The target is a bacterial protein with an SCP2 domain, a fold known for carrying lipids.

Target sequence: MKFPSKEWVERYREELNRSPWTESGKGWVYGPISLVIKKDEKIGIDNDVYIYLDIDKGFCKEAKIVSKEEGEKAPFVIYGEYERWKQIIKGELEPIKALAQGKLQLKGNLATIVRFVKAAEDMVKTAQKVPTEFIA

The starting binder is a 63-residue miniprotein: GPPPESEELQAAFRDLRKLLPGLDPERAERYLEEFVRVLEEFSEDEISEEELLEKLRRILSAQ

Predicted starting complex, target first:
Amino acid sequence: MKFPSKEWVERYREELNRSPWTESGKGWVYGPISLVIKKDEKIGIDNDVYIYLDIDKGFCKEAKIVSKEEGEKAPFVIYGEYERWKQIIKGELEPIKALAQGKLQLKGNLATIVRFVKAAEDMVKTAQKVPTEFIA
Amino acid sequence: GPPPESEELQAAFRDLRKLLPGLDPERAERYLEEFVRVLEEFSEDEISEEELLEKLRRILSAQ
């Protein structure tokens, strides 16, 4: 499945709901998270891609690609270049390290995010289980 | 209760980002690993928010 794509995002939701994240994310009651792949015309990403994750208490109700307007309404929005997301999915970059290094940027309450380090790690490990074809 | 002390935590992240480029890669990685380890302790309720901020400040002031 190509990353990013609707198929990839739906498969990720399915894997997430049967992953260790269902336990590590059980305390999450702080609303949806948008993951943003920044525009990169060199690889055919013509606009920022907003992946909207409707998560609550260790369950992902929806995962979908949405408009900027919809995605920006999430209380947490995490931005990164395509290469950073690729590194994360390949297991080459840890999410909290990426945030601390400025390789990902967060809009939202940082103190809330850092309470869920294990959940973030489990979400990334789950993404690594999705059969992924990288567009670049 | 009052909201978490997000501003102090944000400052710690900014200070780390300013510090890391000036270090050789091995030393930068050790600082980053220690920083993340303290965040993990906080996420597991092993330390308070006050202890979190104090430990992060200690890491950032250690050269």
């Amino acid at each position: 499945m190509k990353f990013p794509s609707k198929e990839w995002v739906e498969r990720y939701r399915e894997e997430l709901n049967r992953s260790p994240w269902t336990e590590s994310g059980k305390g999450w009651v702080y609303g949806p998270i948008s993951l943003v792949i920044k525009k990169d015309e060199k690889i055919g990403i013509d606009n920022d891609v907003y992946i909207y994750l409707d998560i609550d208490k260790g369950f992902c109700k929806e995962a979908k690609i949405v408009s900027k307007e919809e995605g920006e309404k999430a209380p947490f929005v995490i931005y990164g270049e395509y290469e950073r997301w690729k590194q994360i999915i390949k297991g080459e970059l840890e999410p909290i390290k990426a945030l601390a290094q400025g390789k990902l940027q967060l809009k939202g309450n940082l103190a809330t995010i850092v309470r869920f380090v294990k959940a973030a790690e489990d979400m990334v490990k789950t993404a690594q289980k999705v059969p992924t074809e990288f567009i670049a | 209760g009052p909201p978490p002390e997000s501003e102090e935590l944000q400052a710690a992240f900014r200070d780390l980002r300013k510090l890391l480029p000036g270090l050789d890669p091995e030393r930068a990685e050790r600082y980053l690993e220690e920083f993340v380890r303290v965040l993990e302790e906080f996420s597991e309720d092993e330390i308070s928010e006050e202890e979190l901020l104090e430990k992060l400040r200690r890491i950032l002031s250690a050269q």

The site is a mostly helical surface where the target's Leu99, Ala100, Leu110, Ala111 and Val114 form a hydrophobic patch, flanked by charged residues such as Glu94, Lys97, Arg115 and Glu121. The binder lays two helices across it. Below, residues numbered 94 or higher are the target's, and lower numbers are the binder's.

None of these binders has been made or assayed, so every structure and binding effect is a prediction.

## Mutant 1

Pro4Lys/Leu32Met is inferior to the starting design by the score. Met32 keeps the leucine's contacts with Lys97 and Gln101 and adds Ala100, but Leu16 loses its own contact with that alanine. In the loop, Lys4 gives up the proline's faint touch on Ala111. The flexible methionine may just displace a neighbour.

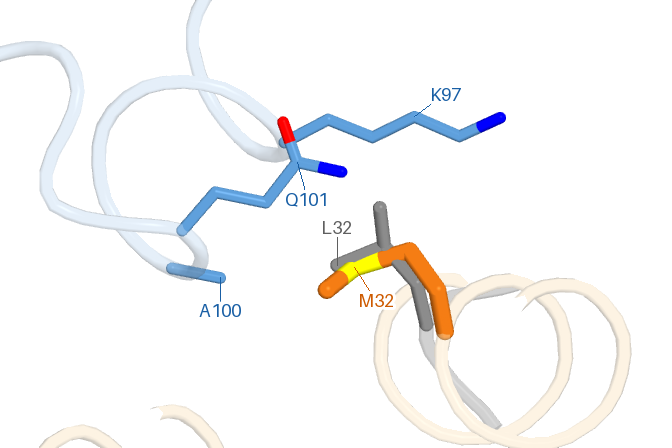
Leu32Met beside Lys97, Ala100 and Gln101, with the old side chain in gray, the new one in orange and target residues in blue. Only one of the repeated predictions is pictured each time, with dashes for its possible hydrogen bonds; some don't hold up in repeat predictions, and the text doesn't count them.

## Mutant 2

With Phe13Tyr/Glu29Gln/Leu39Gly/Ser43Phe, the modelled interaction gets far weaker, and no reliable pose emerges. Several things could be responsible. Tyrosine brings a hydroxyl to Phe13's hydrophobic seat, glutamine cannot keep Glu29's salt bridge to Lys97, glycine removes the side chain that covered Val114, and phenylalanine may crowd Arg115 and Val117.

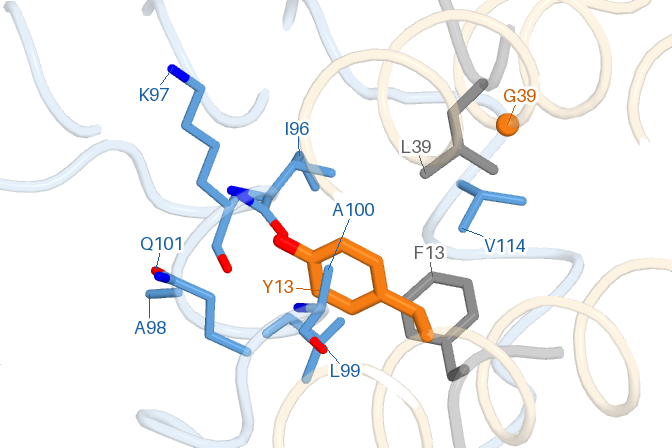
Phe13Tyr and Leu39Gly, overlaid on the earlier pose, near target residues Ile96 to Gln101 and Val114.

## Mutant 3

The predicted effect of Arg17Pro/Leu32Val/Val36Asp/Glu40Pro is strongly negative, and the binder cannot be placed with confidence. Each helix receives a proline, which tends to break helices. Pro17 also cannot replace the arginine's hydrogen bonds to the backbone of Leu99 and Ala100.

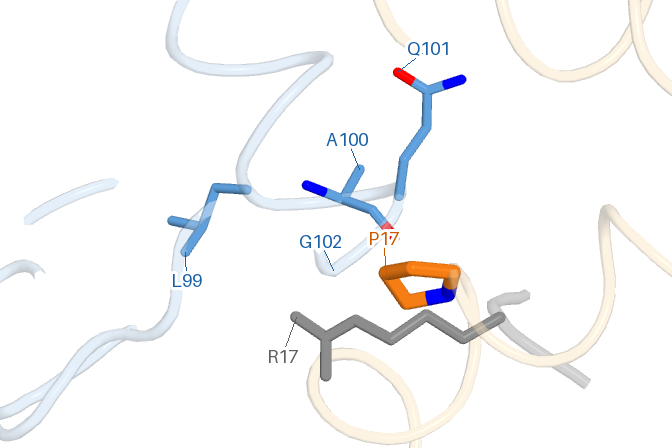
Arg17Pro, overlaid on the earlier pose, beside Leu99, Ala100, Gln101 and Gly102.

## Mutant 4

Gln10Glu/Arg17Gln is superior by the score and becomes the current lead. The contacts do not explain why: Glu10 still rests on Leu110, and Gln17 makes the same backbone hydrogen bonds to Leu99 and Ala100 while lying against Gln101 and Gly102. Both mutations make the binder more negative, which might suit the target's nearby Lys97 and Arg115.

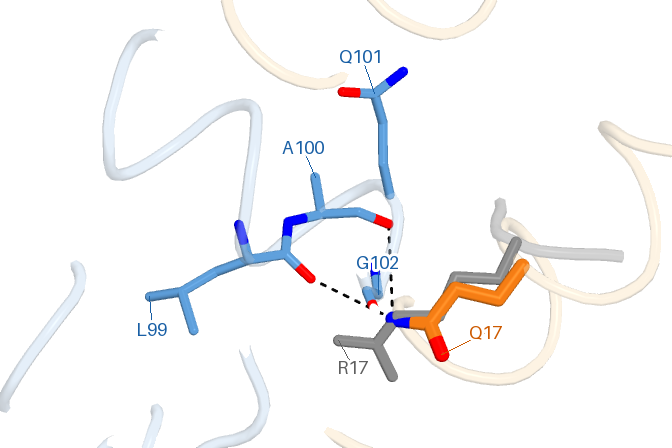
Arg17Gln beside Leu99, Ala100, Gln101 and Gly102.

## Mutant 5

Glu5Asp/Ser6Asn/Leu39Val/Glu40Lys makes the modelled interaction stronger, and all four mutations pass into the current lead. Glu40 sat near the like-charged Glu121, whereas Lys40 forms salt bridges with both Glu121 and Glu94 and leans on Val117. Val39 touches Ile96 as well as Val114, and Asn6 settles on Ala111 as Asp5 loses a marginal contact there.

The unchanged Ser43 also gains hydrogen bonds to the backbone of Val114, Arg115 and Val117. Turning repulsion into attraction is an appealing explanation, though the charge reversal is never tried alone.

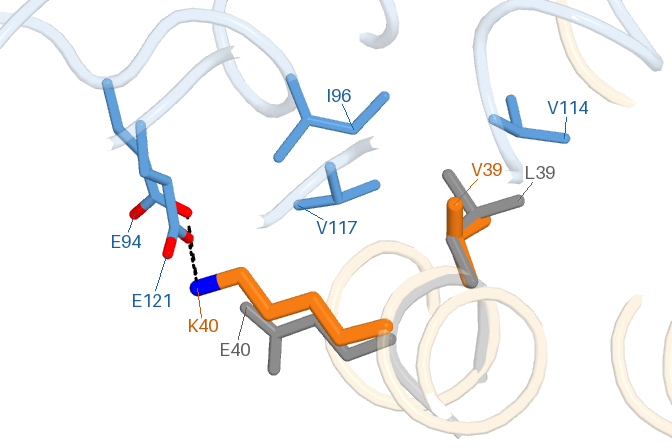
Glu40Lys and Leu39Val among Glu94, Ile96, Val114, Val117 and Glu121.

## Mutant 6

Leu9Phe/Phe13Tyr is far inferior to the current lead by the score, with no dependable pose. In the lead, Leu9 covers Leu110, Ala111 and Val114, while Phe13 covers Leu99, Ala100 and Leu110. Enlarging both may overfill this patch, and a buried hydroxyl is costly without a partner.

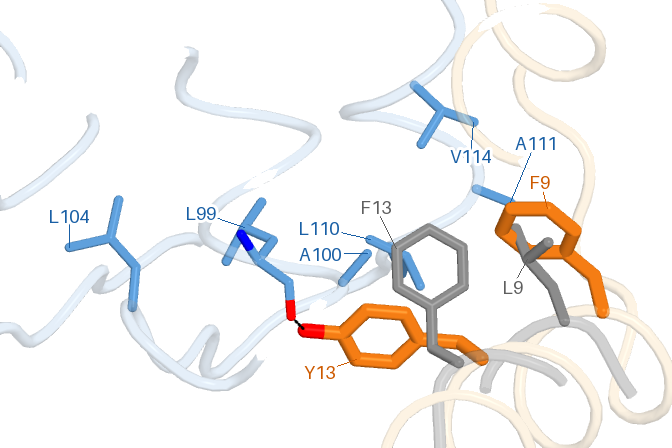
Phe13Tyr and Leu9Phe with Leu99, Ala100, Leu104, Leu110, Ala111 and Val114.

## Mutant 7

For Leu9Lys/Gln17Ser, the predicted effect is sharply negative. The pose is too uncertain to read, but lysine would bring a charge onto the hydrophobic patch, and serine is probably too short to reach the backbone that Gln17 bonds to.

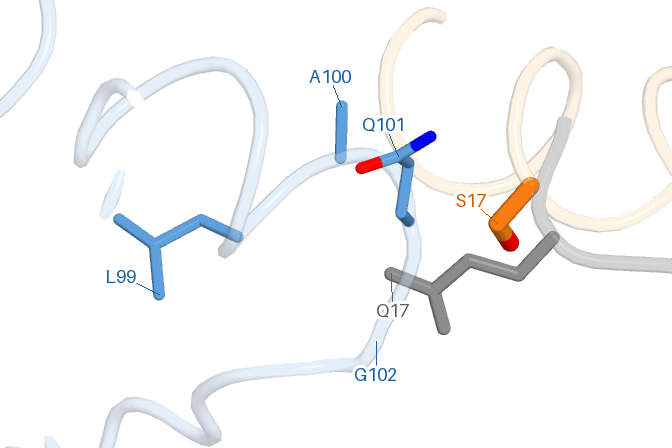
Gln17Ser beside Leu99, Ala100, Gln101 and Gly102.

## Mutant 8

The modelled interaction gets much weaker with Leu9Tyr/Phe13Leu/Leu16Phe/Leu32Ile. Tyr9 trades Val114 for Asn109, and Leu13 reaches only Leu99, leaving Ala100 and Leu110. Phe16 and Ile32 keep their predecessors' partners. New contacts, including a salt bridge from Asp45 to Arg115, apparently cannot offset thinner packing at the centre.

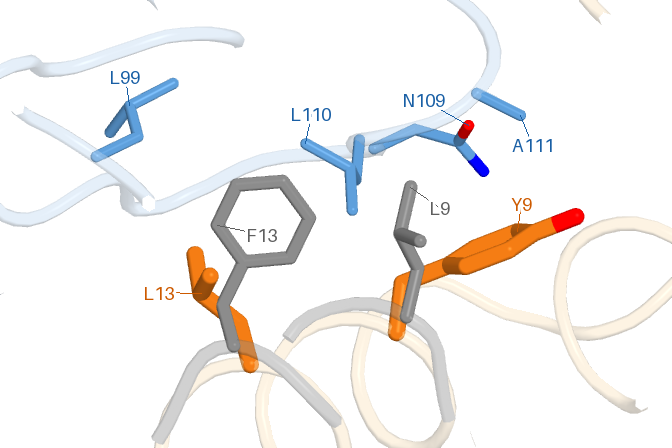
Leu9Tyr and Phe13Leu near Leu99, Asn109, Leu110 and Ala111, with the old binder overlaid on the new pose.

## Mutant 9

Asn6His/Gln17Trp has a large negative predicted effect. Locally, little looks amiss: His6 adds a hydrogen bond to Asn109, and Trp17 retains the glutamine's partners. On the other helix, however, Ser43 loses all its backbone hydrogen bonds to the target. Bulkier side chains may shift the binder enough to loosen that distant hold.

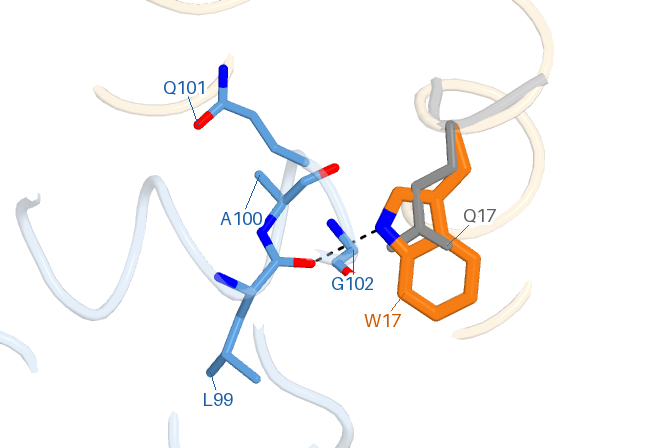
Gln17Trp beside Leu99, Ala100, Gln101 and Gly102.

## Mutant 10

By the score, Pro3Ala/Leu9Phe/Glu10Gln/Leu16Ile is greatly inferior. Phe9 touches the same residues as the leucine, but the surroundings loosen. Gln10 only grazes Leu110, Ile16 leaves Ala100, Gln17 loses its bond to Ala100, and Val39 parts from Ile96. The larger ring may be propping the helix away from the surface.

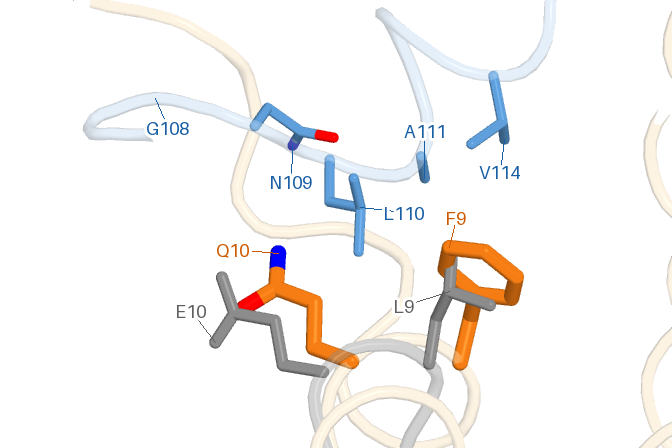
Leu9Phe and Glu10Gln near Gly108, Asn109, Leu110, Ala111 and Val114.

## Mutant 11

Asn6Lys/Glu10Met leaves the modelled interaction much weaker. Lys6 moves from Ala111 to Asn109, Met10 stays on Leu110, and Val39 loses Ile96. These modest shifts hardly explain the drop, although added positive charge on the Arg115 side of the site could contribute.

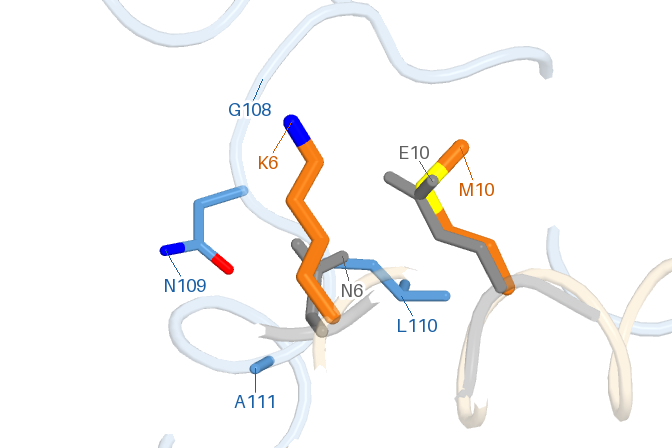
Asn6Lys and Glu10Met beside Gly108, Asn109, Leu110 and Ala111.

## Mutant 12

The predicted effect of Pro3Glu/Pro4Glu/Asn6Asp/Ala12Leu is roughly neutral, so the current lead stays. Asp6 keeps Ala111 and adds a salt bridge to Arg115, while Glu3, Glu4 and Leu12 make no lasting contact. Gains and losses may cancel, since Phe13 picks up Val114 but Leu9 leaves Leu110 and Gln17 loses its bond to Ala100.

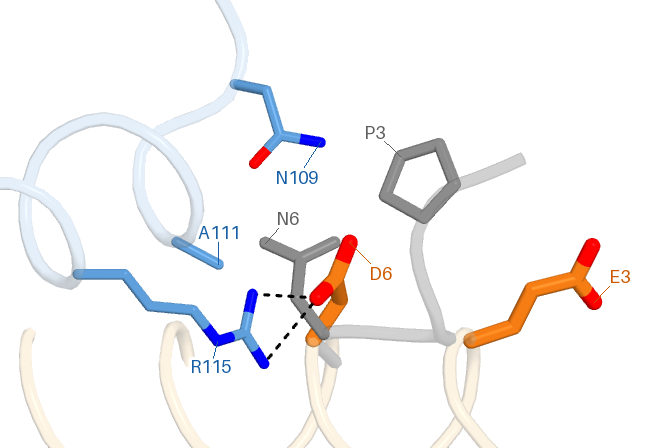
Asn6Asp and Pro3Glu with Asn109, Ala111 and Arg115, the old binder overlaid on the new pose.

## Mutant 13

Pro3Val/Phe13Pro/Leu32Met/Phe35Ile proves far inferior by the score and yields no trustworthy pose. Pro13 is a likely cause, as it removes the ring from Leu99, Ala100 and Leu110 and may kink the first helix. Ile35 also replaces a ring that rested on Ala100.

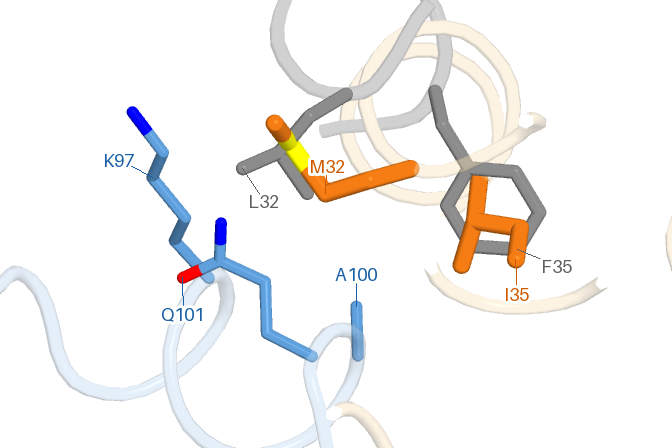
Leu32Met and Phe35Ile near Lys97, Ala100 and Gln101.

## Mutant 14

With Glu10Tyr/Leu20Ala/Leu32Val/Phe42His, the predicted effect is heavily negative. Tyr10 gains a hydrogen bond to the backbone of Gly108, and Val32 keeps the leucine's partners. But His42 only brushes Val114 and Arg115, where the phenylalanine packed, and both Phe35 and Gln17 lose interactions with Ala100. One new bond at the rim seems poor compensation.

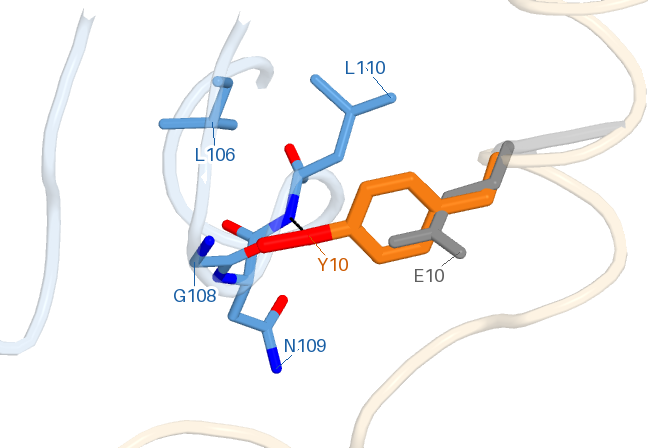
Glu10Tyr near Leu106, Gly108, Asn109 and Leu110.

## Mutant 15

Leu9Ile/Leu32Ser/Glu33Trp/Ser43Phe weakens the modelled interaction greatly, leaving the pose unresolved. Phenylalanine has no hydroxyl to continue Ser43's hydrogen bonds, and Ser32 offers little surface to Lys97 and Gln101. Isoleucine's different branching may also fit the Leu9 site poorly.

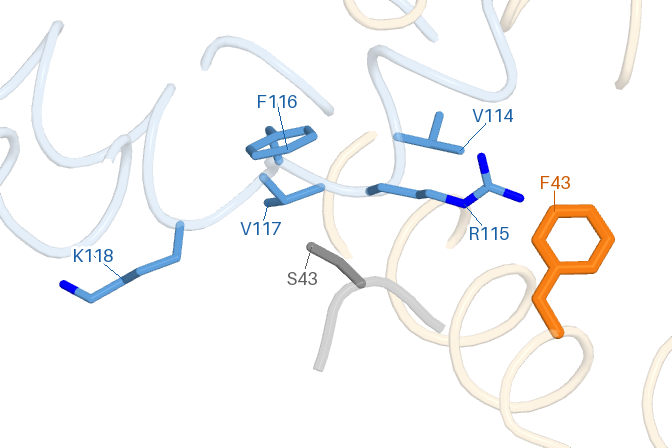
Ser43Phe, overlaid on the earlier pose, beside target residues Val114 to Lys118.

## Mutant 16

The score makes Leu9Ala/Phe42Tyr far inferior. Ala9 no longer reaches Leu110, Ala111 or Val114, and Tyr42 keeps Arg115 but lets go of Val114. Both mutations thus uncover the same valine, which suggests that burying it matters. Leu16 also loses Ala100.

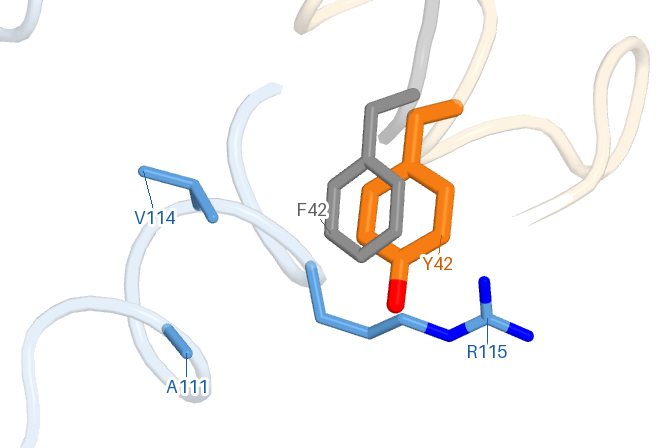
Phe42Tyr beside Ala111, Val114 and Arg115.

## Mutant 17

Pro3Val/Asn6Asp/Glu33Arg/Ser43Asp has a negative predicted effect. The binder adopts a different pose, with new salt bridges from Arg33 to Glu94 and from Asp43 to Arg115, while Asp6 makes no lasting contact. Ser43's backbone hydrogen bonds are gone, plausibly because a charged aspartate cannot donate them as a hydroxyl can.

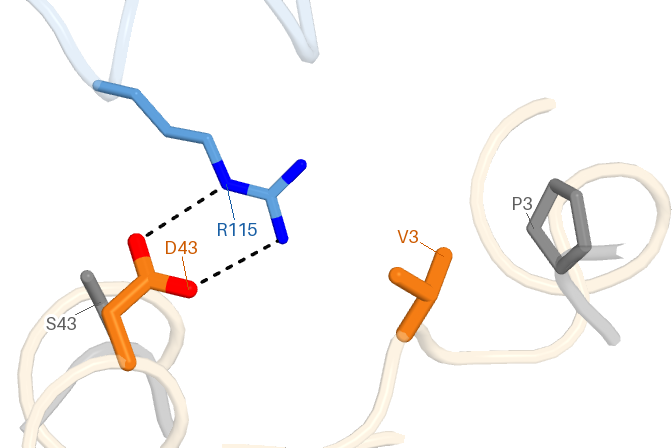
Ser43Asp and Pro3Val with Arg115, the old binder overlaid on the new pose.

## Mutant 18

The modelled interaction gets weaker with Asn6Ile/Glu33Gln. Ile6 still sits on Ala111, while Gln33 loses the glutamate's light touch on Lys97 and its complementary charge. Gln17's bond to Ala100 and Ser43's bond to Val114 both disappear, so peripheral changes may unsettle the main polar contacts.

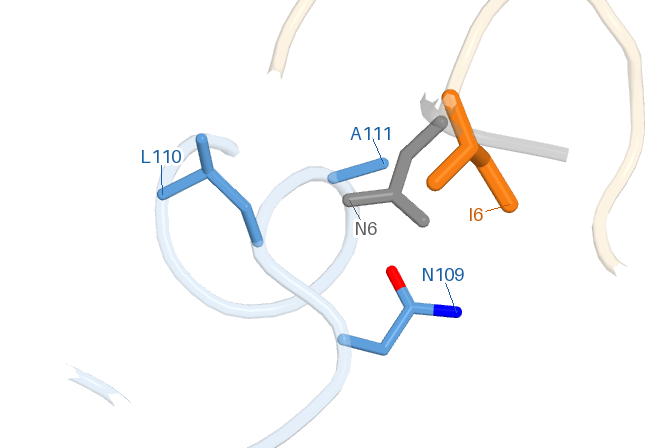
Asn6Ile beside Asn109, Leu110 and Ala111.

## Mutant 19

Gln17His/Ser43Met is inferior by the score, by a wide margin, and finds no convincing pose. It replaces both residues that hydrogen-bond to the target's backbone. Methionine cannot stand in for the hydroxyl, and histidine's rigid ring may not match the geometry of glutamine's amide.

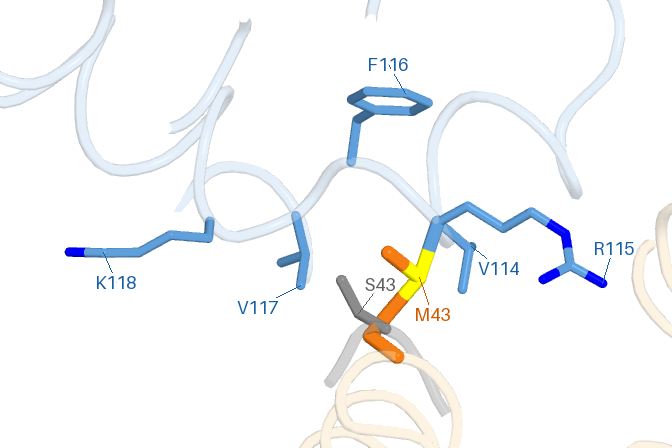
Ser43Met beside target residues Val114 to Lys118.

## The final design

The best design overall is mutant 5, which carries Glu5Asp/Ser6Asn/Gln10Glu/Arg17Gln/Leu39Val/Glu40Lys relative to the start. It is far superior to the starting binder by the score, and its interface is predicted with confidence.

Final sequence: GPPPDNEELEAAFRDLQKLLPGLDPERAERYLEEFVRVVKEFSEDEISEEELLEKLRRILSAQ

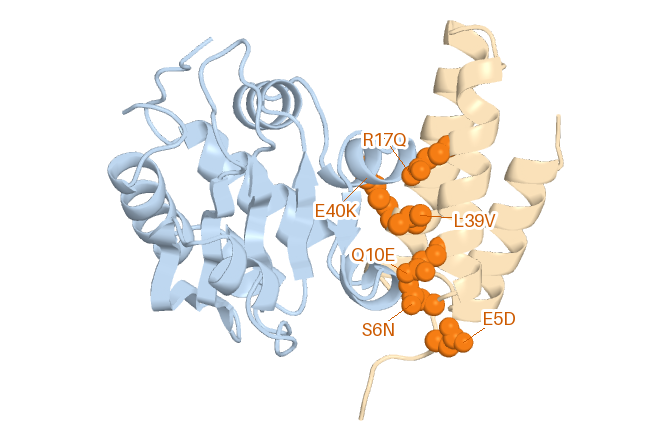
The whole final complex, with the target in pale blue, the binder in pale orange and the side chains that differ from the start as orange spheres.

## What the target wants

Every mutant changes several residues, so preferences at single positions are inferences. The predictions favor a closely fitted hydrophobic centre, with Leu9 over Leu110, Ala111 and Val114, and Phe13 over Leu99, Ala100 and Leu110. Every mutant that alters either fares far worse, whether the replacement is larger, smaller or more polar. Around them, Leu16 and Phe35 cover Ala100, Leu32 and Val36 lie along Lys97, and Val39 and Phe42 cover Val114.

They also favor hydrogen bonds to the target's backbone on both sides of that centre: glutamine at 17 for Leu99 and Ala100, and a small serine at 43 for Val114, Arg115 and Val117. Charges are best matched locally, with Lys40 facing Glu94 and Glu121, and Glu29 facing Lys97. The binder's opening loop seems more tolerant, at least of acidic residues.

The predictions argue against prolines within the helices, bulky residues at 43, an acid at 40, and extra contacts at the rim that come at the expense of the central packing or the backbone hydrogen bonds.